# Design review: a nanobody against a Thermoprotei C2H2-type domain-containing protein

The target was a C2H2-type domain-containing protein from Thermoprotei.

Target sequence: MPSASALASKLVPYVARIAAGIRVDRKKIEEIAGPSMARIALEVIDRVVPWIVTTRNGLLRCGLCGKGPFTKRGLYLHLIRVHQADIRYMIEDELERLIKVMHTYGAWKI

Starting nanobody (both chains numbered sequentially, without an antibody scheme): QVQLVESGGGLVQAGGSLRLSCAASGITFDILWMAWYRQDPGKQRALVARIFRRGHTRYDDSVKGRFTISRDNAKNTVHLQMNSLKPEDTAVYYCNAKEGGSATEYWGQGTQVTVSS

Backbone model:
């Protein structure tokens, strides 16, 4: 089974871009995760993004430390430079949690 | 429901120490992280320290080396050991928890920390 840590590291820039409202190529995410993990990777991104950004009056703020307001590119750079490790750990935790849930439901259905 | 109850705040002289505690109850999902925030009068809440489910910690630069966040899973508590306190550390400190899989946050009532010169 691929390392959750290795996949999480690769997903950080995509999570940060999505949180900042910057366009990303969904197919690239699916390629990085591979066919068996593509759905889980997309789900993890959806679960993490709301934690790392807040929007007030149309202005972006970091959800991890509360700093802001930022432009889109400003928030992306802030997330990468200041919170890269935090975001990686969040992605890794959600990956491991969802993989465990999938094994539980699979066993239950058997 | 999830409830967070802070304790351990108070008045202390500069150079002193305090230990903040936050007891969590009513948790039905795995908590992604627990954190301490501070709020100065007229300002927004700012992160002080965070501890993730797996034990990784993160600190604001102004408190690194002086504050230590820790988690006691058996007692369902999180602590902030605050050493070498400075007058600039005076604020209301809030316990915060975030659940995995949603944007749901939980906040405590806050505990006042006042550091006198």
């Amino acid at each position: 089974m691929p390392s959750a840590s290795a996949l999480a590291s690769k997903l950080v820039p995509y999570v940060a871009r999505i949180a900042a409202g910057i366009r990303v190529d969904r197919k690239k995410i699916e390629e990085i995760a591979g066919p068996s993990m593509a759905r889980i990777a997309l789900e993890v991104i959806d679960r993490v993004v709301p934690w790392i950004v807040t929007t007030r009056n149309g202005l972006l703020r970091c959800g991890l430390c509360g700093k802001g307001p930022f432009t889109k590119r400003g928030l992306y750079l802030h997330l990468i430079r200041v919170h890269q490790a935090d975001i990686r750990y969040m992605i890794e935790d959600e990956l491991e949690r969802l993989i465990k849930v999938m094994h539980t439901y699979g066993a239950w259905k058997i | 429901q999830v409830q967070l109850v802070e304790s351990g705040g108070g008045l202390v002289q500069a150079g002193g120490s305090l230990r903040l505690s936050c007891a969590a109850s009513g948790i039905t999902f795995d908590i992604l992280w627990m954190a301490w925030y501070r709020q100065d009068p007229g300002k927004q809440r700012a992160l002080v320290a965070r501890i993730f489910r797996r034990g990784h910690t993160r600190y604001d630069d102004s408190v690194k080396g002086r504050f230590t966040i820790s988690r006691d899973n058996a007692k369902n508590t999180v602590h902030l050991q605050m050493n070498s306190l400075k007058p600039e550390d005076t604020a209301v400190y809030y316990c915060n928890a975030k659940e995995g899989g949603s944007a749901t946050e939980y906040w405590g009532q806050g505990t006042q920390v006042t550091v006198s010169s």

All structures and binding changes described here were predicted by computation, and none was observed experimentally.

## R54K/R58I

The first mutant replaced Arg54 and Arg58 in the binder's CDR2. Neither had assignable contacts, because the starting design had no reliable docked position. Predicted binding was improved, and the mutant became the parent. Lys54 formed a salt bridge with target Glu96, and Ile58 lay against target Asp86. This comparison alone could not apportion the gain.

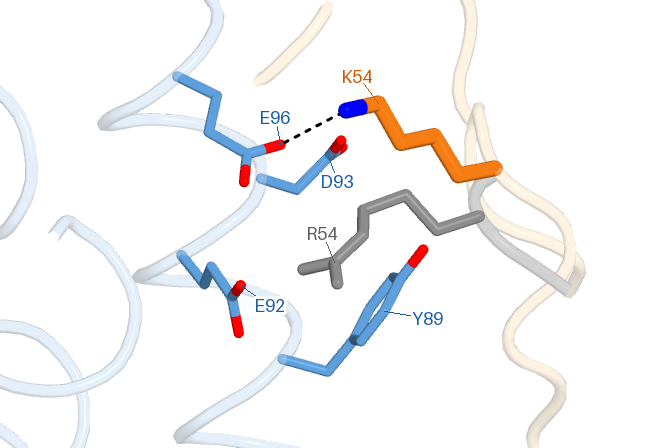
R54K near target Tyr89, Glu92, Asp93 and Glu96, with the old side chain in gray, the new one in orange and target residues in blue. These views use one predicted model apiece and draw its polar contacts as dashes; some don't hold up in repeat predictions, and the text doesn't count them.

## I58L

Binder Ile58, which rested on target Asp86, was changed to its isomer leucine. Predicted binding was essentially unchanged, and the parent was kept. Leu58 reached target Leu64 as well as Asp86, and binder Gly101 gained a backbone hydrogen bond to target Trp51. The site seemed to accept either aliphatic shape.

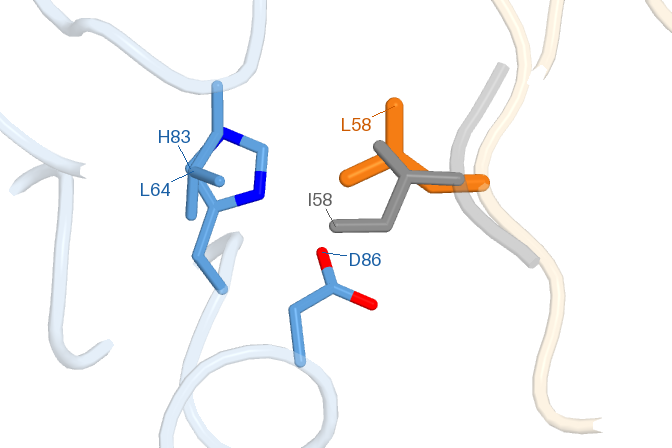
I58L beside target Leu64, His83 and Asp86.

## K54R/S102T

These replacements altered binder Lys54, the partner of target Glu96, and CDR3 Ser102, which only grazed target Arg47 and Trp51. Together they left predicted binding about the same and were not adopted. Arg54 formed salt bridges with target Asp93 and Glu96, and Thr102 made a backbone hydrogen bond to Trp51. Hydrogen bonds from binder Trp33 to Asp93 and from binder Gly101 to target Glu94 disappeared, so gains and losses may have cancelled.

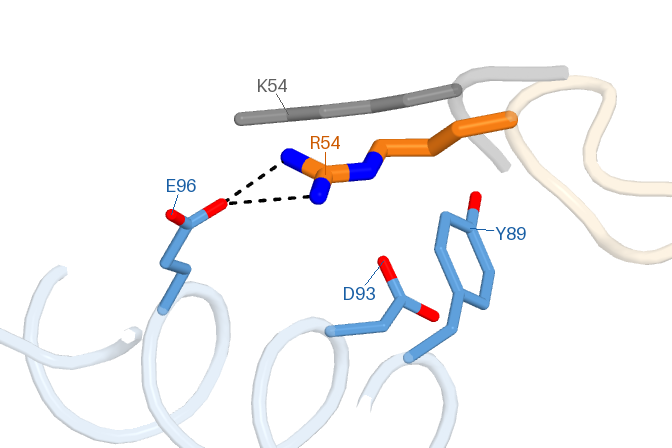
K54R with target Tyr89, Asp93 and Glu96.

## R53G

In the parent, CDR2 Arg53 lay against target Asp93, formed a salt bridge with it and hydrogen-bonded to its backbone. Replacement with glycine was predicted to destabilize the complex. The mutant could not be placed reliably and was dropped. Removing the side chain probably cost a charged anchor, and glycine may also have loosened the loop.

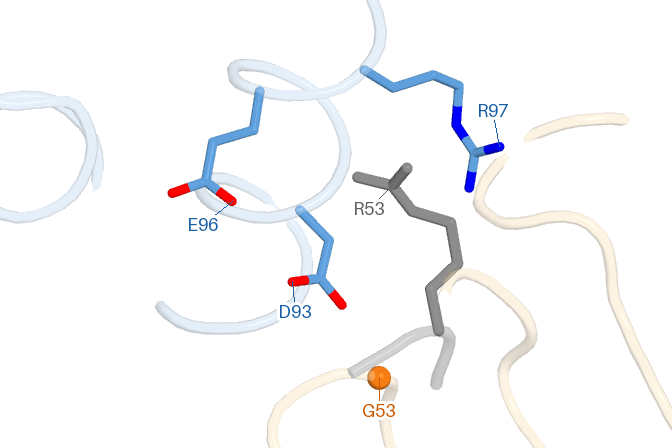
R53G facing target Asp93, Glu96 and Arg97.

## K54R/G101I

Binder Lys54, paired with target Glu96, was changed along with CDR3 Gly101, which made a backbone hydrogen bond to target Glu94. Predicted binding was reduced, and the parent stood. No dependable pose emerged. Because Arg54 had been tolerated alongside Thr102, suspicion fell on Ile101, whose branched side chain may have crowded a close backbone approach.

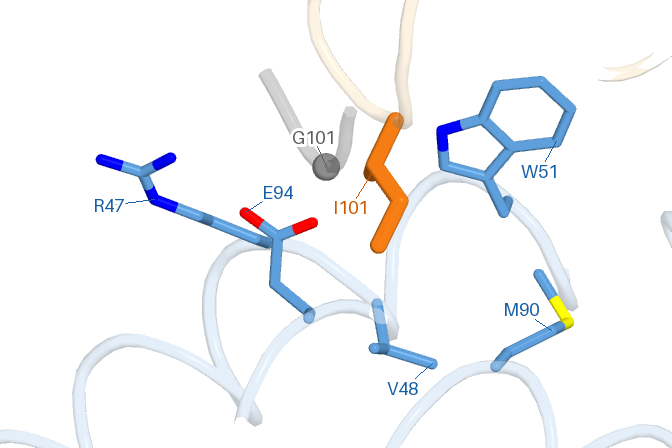
G101I among target Arg47, Val48, Trp51, Met90 and Glu94.

## W33K/R53P

CDR1 Trp33 packed against target Trp51 and Met90 and hydrogen-bonded to target Asp93, the salt-bridge partner of binder Arg53. Replacing both binder residues was predicted to destabilize the complex, and the mutant, whose placement was uncertain, was set aside. Lysine offered no ring for the hydrophobic patch, while proline removed a charge and constrained the backbone. Either could have been responsible.

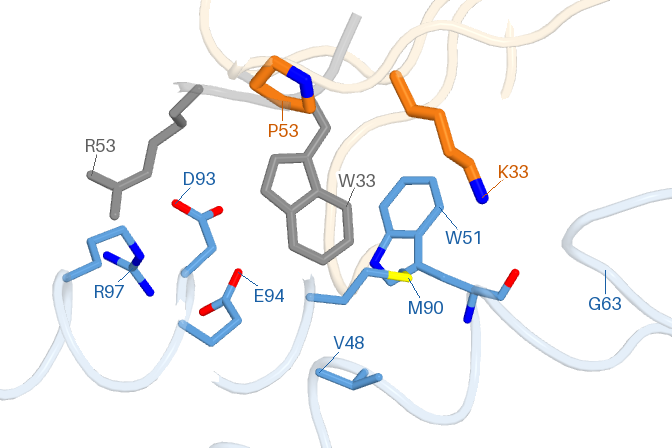
W33K/R53P with target residues including Trp51, Met90, Asp93 and Arg97.

## K54R

Binder Lys54, with its salt bridge to target Glu96, was now replaced on its own. Predicted binding was about level with that of the parent, which was retained. Arg54 again engaged both target Asp93 and Glu96, while binder Trp33 lost its hydrogen bond to Asp93.

This mutant differed from the starting design only by R58I, so that replacement appeared sufficient for the first gain. The result also pointed to G101I as the liability in K54R/G101I.

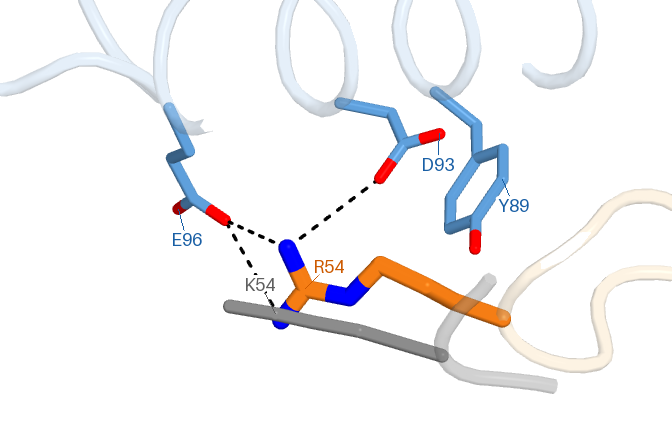
The single replacement K54R near target Tyr89, Asp93 and Glu96.

## H56F

CDR2 His56 hydrogen-bonded to target Asp86 and lay against both Asp86 and Tyr89. With phenylalanine in its place, predicted binding was sharply reduced, and the mutant was discarded. It had no trustworthy pose. Phenylalanine kept a ring but lacked polar atoms, suggesting that Asp86 needed a suitably placed hydrogen-bond donor.

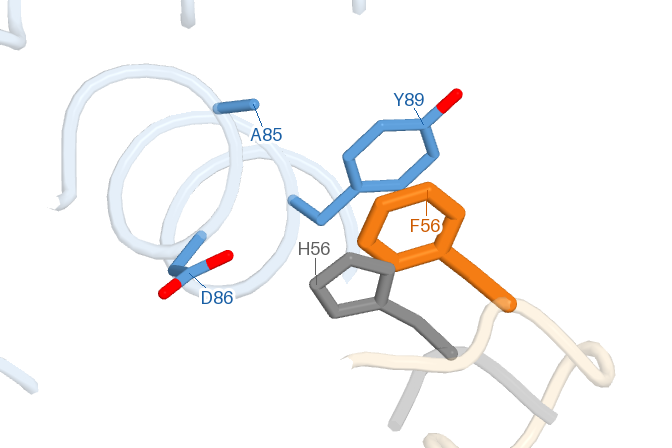
H56F next to target Ala85, Asp86 and Tyr89.

## F52D

Phe52 in the binder's CDR2 packed against target Met90. Aspartate here was predicted to destabilize the complex severely and was not carried forward. No reliable docking remained. The replacement probably did harm in two ways, removing hydrophobic cover from Met90 and bringing a negative charge toward a helix that already carried Asp86 and Asp93.

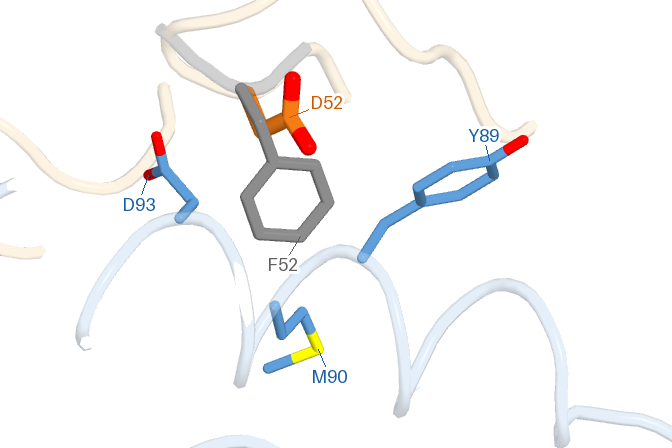
F52D with target Tyr89, Met90 and Asp93.

## R53W/H56Y

This mutant put aromatic residues in place of binder Arg53, the partner of target Asp93, and binder His56, which touched target Asp86 and Tyr89. Predicted binding was greatly reduced, so the parent remained. The mutant found no convincing position on the target. Tryptophan could not form a salt bridge, and tyrosine's hydroxyl may have been misplaced for Asp86, but the effects were not separated.

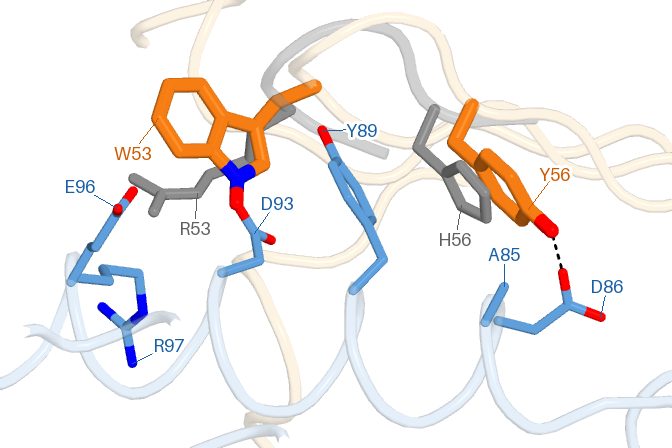
R53W/H56Y opposite target residues including Asp86, Tyr89, Asp93 and Glu96.

## I58E/G101A

Binder Ile58 rested on target Asp86, and binder Gly101 made a backbone hydrogen bond to target Glu94. Changing them to glutamate and alanine reduced predicted binding, and neither replacement was kept.

Several contacts were nevertheless added. Ala101 packed against target Arg47, Val48 and Glu94, with backbone hydrogen bonds to Trp51 and Glu94, and binder Arg53 gained a salt bridge to target Glu96. Glu58 hydrogen-bonded to target His83 but sat close to the negative Asp86. That repulsion plausibly outweighed the additions, although a cost from Ala101 could not be excluded.

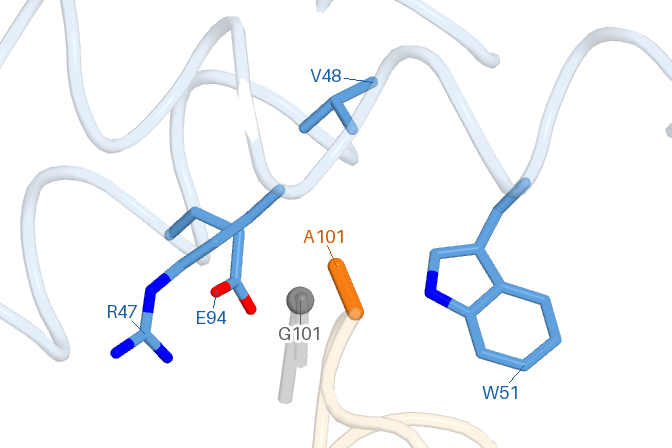
G101A beside target Arg47, Val48, Trp51 and Glu94.

## H56R/G100A

Binder His56 hydrogen-bonded to target Asp86 and leaned on Tyr89, whereas CDR3 Gly100 only brushed target Trp51, Glu94 and Arg97. The double replacement was predicted to stabilize the complex and became the new parent.

Binder Arg56 formed a salt bridge with Asp86 and packed against target Ala85, Asp86 and Tyr89, while Ala100 remained peripheral. Framework Leu47 now met target Cys65, and binder Lys54 added a backbone hydrogen bond to Tyr89 and a salt bridge to target Asp93. Binder Trp33 lost its hydrogen bond to Asp93. A full positive charge at Asp86 was an attractive explanation, but neither replacement was tested alone.

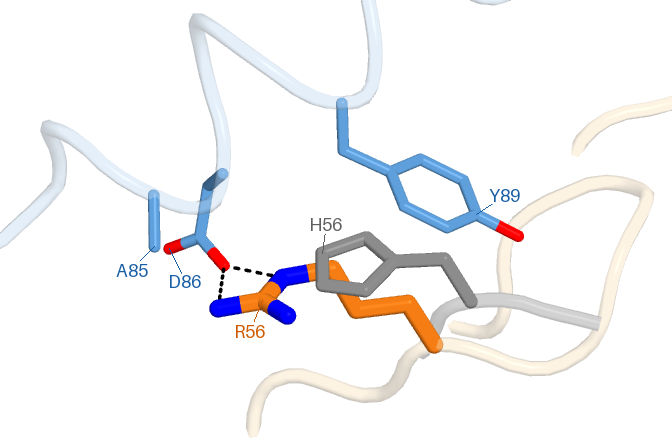
H56R against target Ala85, Asp86 and Tyr89.

## R53S/K98L

In this parent, binder Arg53 formed a salt bridge with target Asp93 despite lying near the like-charged Arg97, and CDR3 Lys98 packed against target Trp51. Replacing them strongly reduced predicted binding, and the mutant was dropped. Ser53 hydrogen-bonded to Asp93, and Leu98 still touched Trp51. Framework Gln44 lost contact with target Arg56, and binder Ser102 lost a backbone hydrogen bond to Trp51. A neutral hydrogen bond may have been a poor substitute for the salt bridge, though K98L could have contributed.

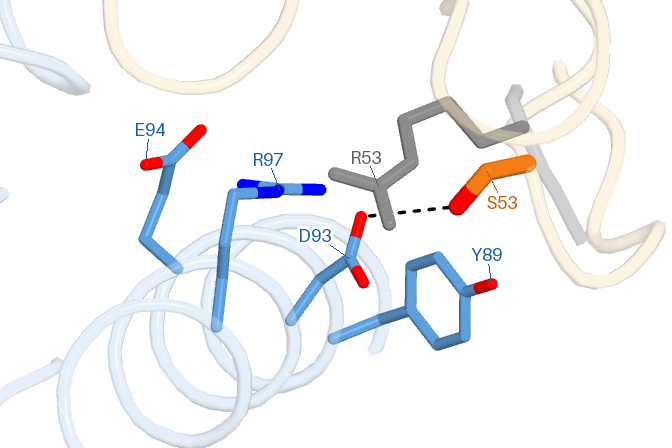
R53S near target Tyr89, Asp93, Glu94 and Arg97.

## R53Q/S102N

Binder Arg53, paired with target Asp93, was replaced together with binder Ser102, which made a backbone hydrogen bond to target Trp51. The complex was predicted to be markedly destabilized, and the parent was kept. Gln53 hydrogen-bonded to Asp93, while Asn102 made no lasting target contact. The loss at 102 complicated the reading, but every replacement of Arg53 had removed its charge and accompanied weaker predicted binding.

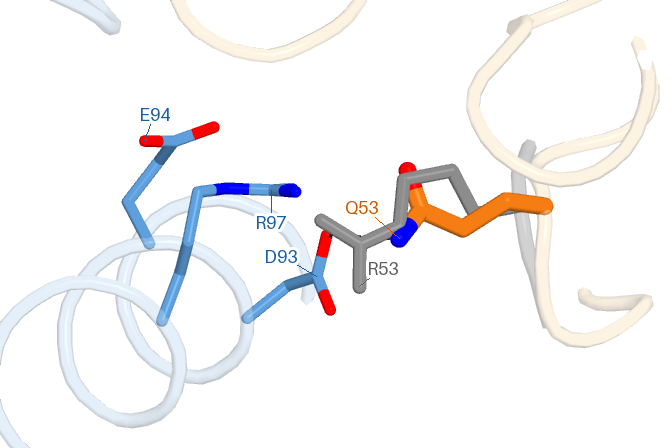
R53Q with target Asp93, Glu94 and Arg97.

## F29S

Phe29 in the binder's CDR1 had no persistent contact with the target. Replacing it with serine greatly improved predicted binding, and this mutant became the parent.

Ser29 made no lasting contact either, but the interface shifted elsewhere. Binder Leu32 packed against target Tyr89 and Met90, and binder Arg50 hydrogen-bonded to the backbone of target Leu64. Binder Lys54 gave up its backbone hydrogen bond to Tyr89 and its salt bridges to target Asp93 and Glu96. The effect therefore seemed indirect: removing the ring may have let CDR1 settle differently and bring Leu32 onto the target.

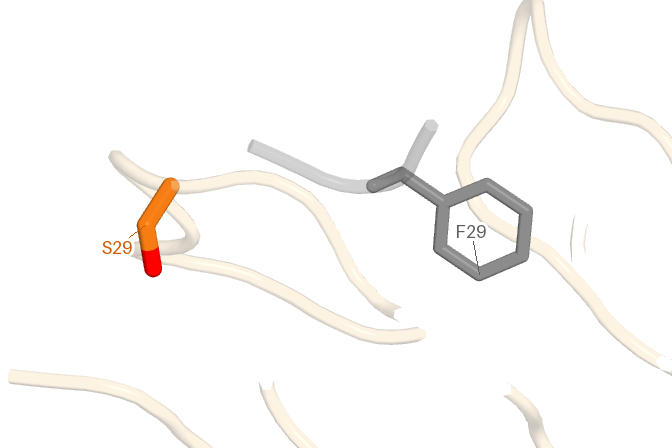
F29S, with the old binder laid onto the new pose and no target residue close enough to be drawn.

## W33F

Binder Trp33, which packed against target Trp51 and Met90, was changed to phenylalanine. Predicted binding was reduced substantially, and the replacement was not kept. Phe33 touched only Trp51. Binder Leu32 lost its packing on target Tyr89 and Met90, and binder Arg53 lost a hydrogen bond to Tyr89. Binder Lys54 regained its bonds to Tyr89 and target Glu96 without making up the difference. The larger indole ring probably filled the site better and supported the neighboring contacts.

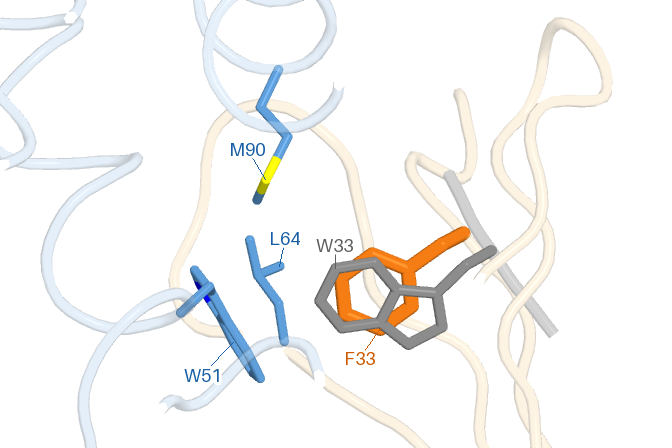
W33F among target Trp51, Leu64 and Met90.

## W33F/I58R

Binder Trp33, lying on target Trp51 and Met90, was replaced along with binder Ile58, now packed against target Leu64, Cys65 and His83. The pair was predicted to destabilize the complex greatly and was discarded. The mutant could not be docked with confidence. Arginine probably suited the largely nonpolar site at 58 poorly, but W33F alone had already caused a large loss.

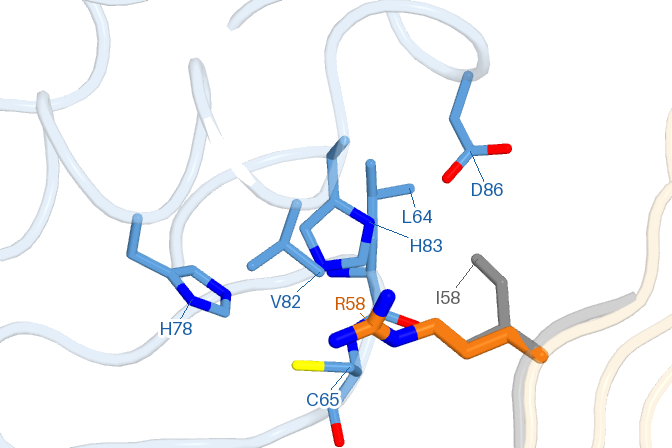
I58R, with the mutant laid onto the parent's pose, near target residues including Leu64, Cys65, His83 and Asp86.

## L32V/W33F

This mutant shrank binder Leu32, which packed against target Tyr89 and Met90, and binder Trp33, which covered target Trp51 and Met90. Predicted binding was much reduced, and the parent stayed. Val32 only skimmed Met90 and target Glu94, and binder Arg53 lost its hydrogen bond to Tyr89. Binder Lys54 regained its salt bridge to target Glu96, and binder Arg56 added packing on target Ala85 and Tyr89. Phe33 touched both Trp51 and Met90, suggesting that reaching the same partners did not reproduce tryptophan's fit. Valine's own cost could not be separated.

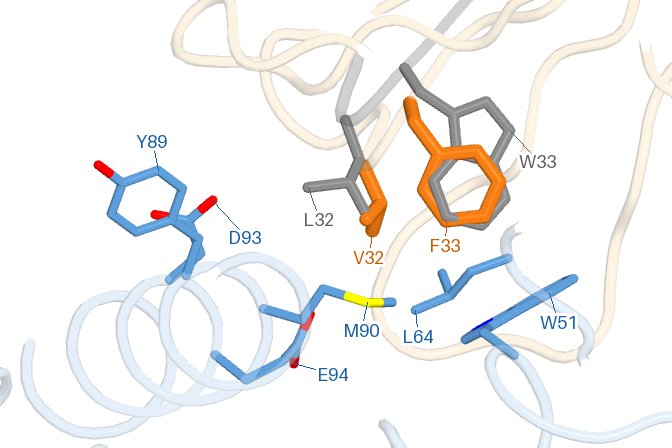
L32V/W33F with target residues including Trp51, Tyr89, Met90 and Glu94.

## The final design and what the target favors

The best design carried F29S/R54K/H56R/R58I/G100A. Its predicted binding was greatly improved over the start, and its interface was modelled with confidence.

Final sequence: QVQLVESGGGLVQAGGSLRLSCAASGITSDILWMAWYRQDPGKQRALVARIFRKGRTIYDDSVKGRFTISRDNAKNTVHLQMNSLKPEDTAVYYCNAKEAGSATEYWGQGTQVTVSS

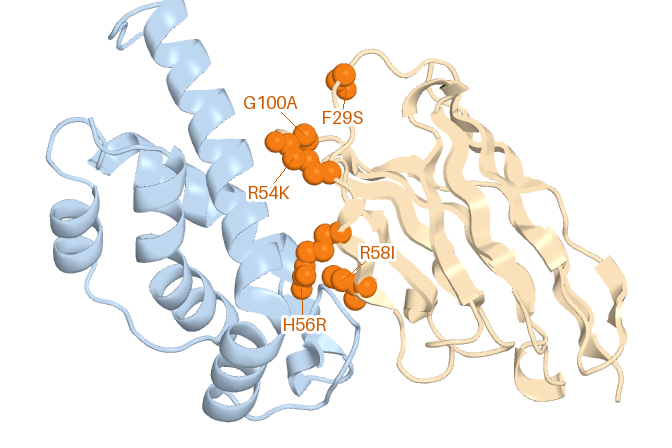
The whole final complex, with the target in pale blue, the binder in pale orange and side chains that differ from the start as orange spheres.

The predictions favored a hydrophobic center over target Trp51, Tyr89 and Met90, supplied by binder Leu32, Trp33 and Phe52. The full-sized tryptophan at 33 and a nonpolar ring at 52 had the most direct support. Binder Lys98 and Glu105 also lay against Trp51, and a serine at binder position 29 helped without steady contact of its own.

Around this center, they favored positive side chains facing the target's aspartates, with binder Arg53 at Asp93 and binder Arg56 at Asp86, although the latter was tested only with Ala100. Position 58 favored an aliphatic residue near target Leu64, Cys65 and His83. Position 54 accepted lysine or arginine, and its salt bridges proved dispensable. Binder Gly101 kept a backbone hydrogen bond to target Glu94. Further contacts, never probed by replacement, joined binder Arg50 to the backbone of target Gly63 and Leu64, and framework Gln44, Leu47 and Asp61 to target Arg56, Cys65 and Lys67, respectively.

The predictions argued against a smaller ring at binder position 33, a neutral residue at 53, phenylalanine at 56 and an acid at 52. Less certainly, they disfavored charge at 58 and bulk at 101.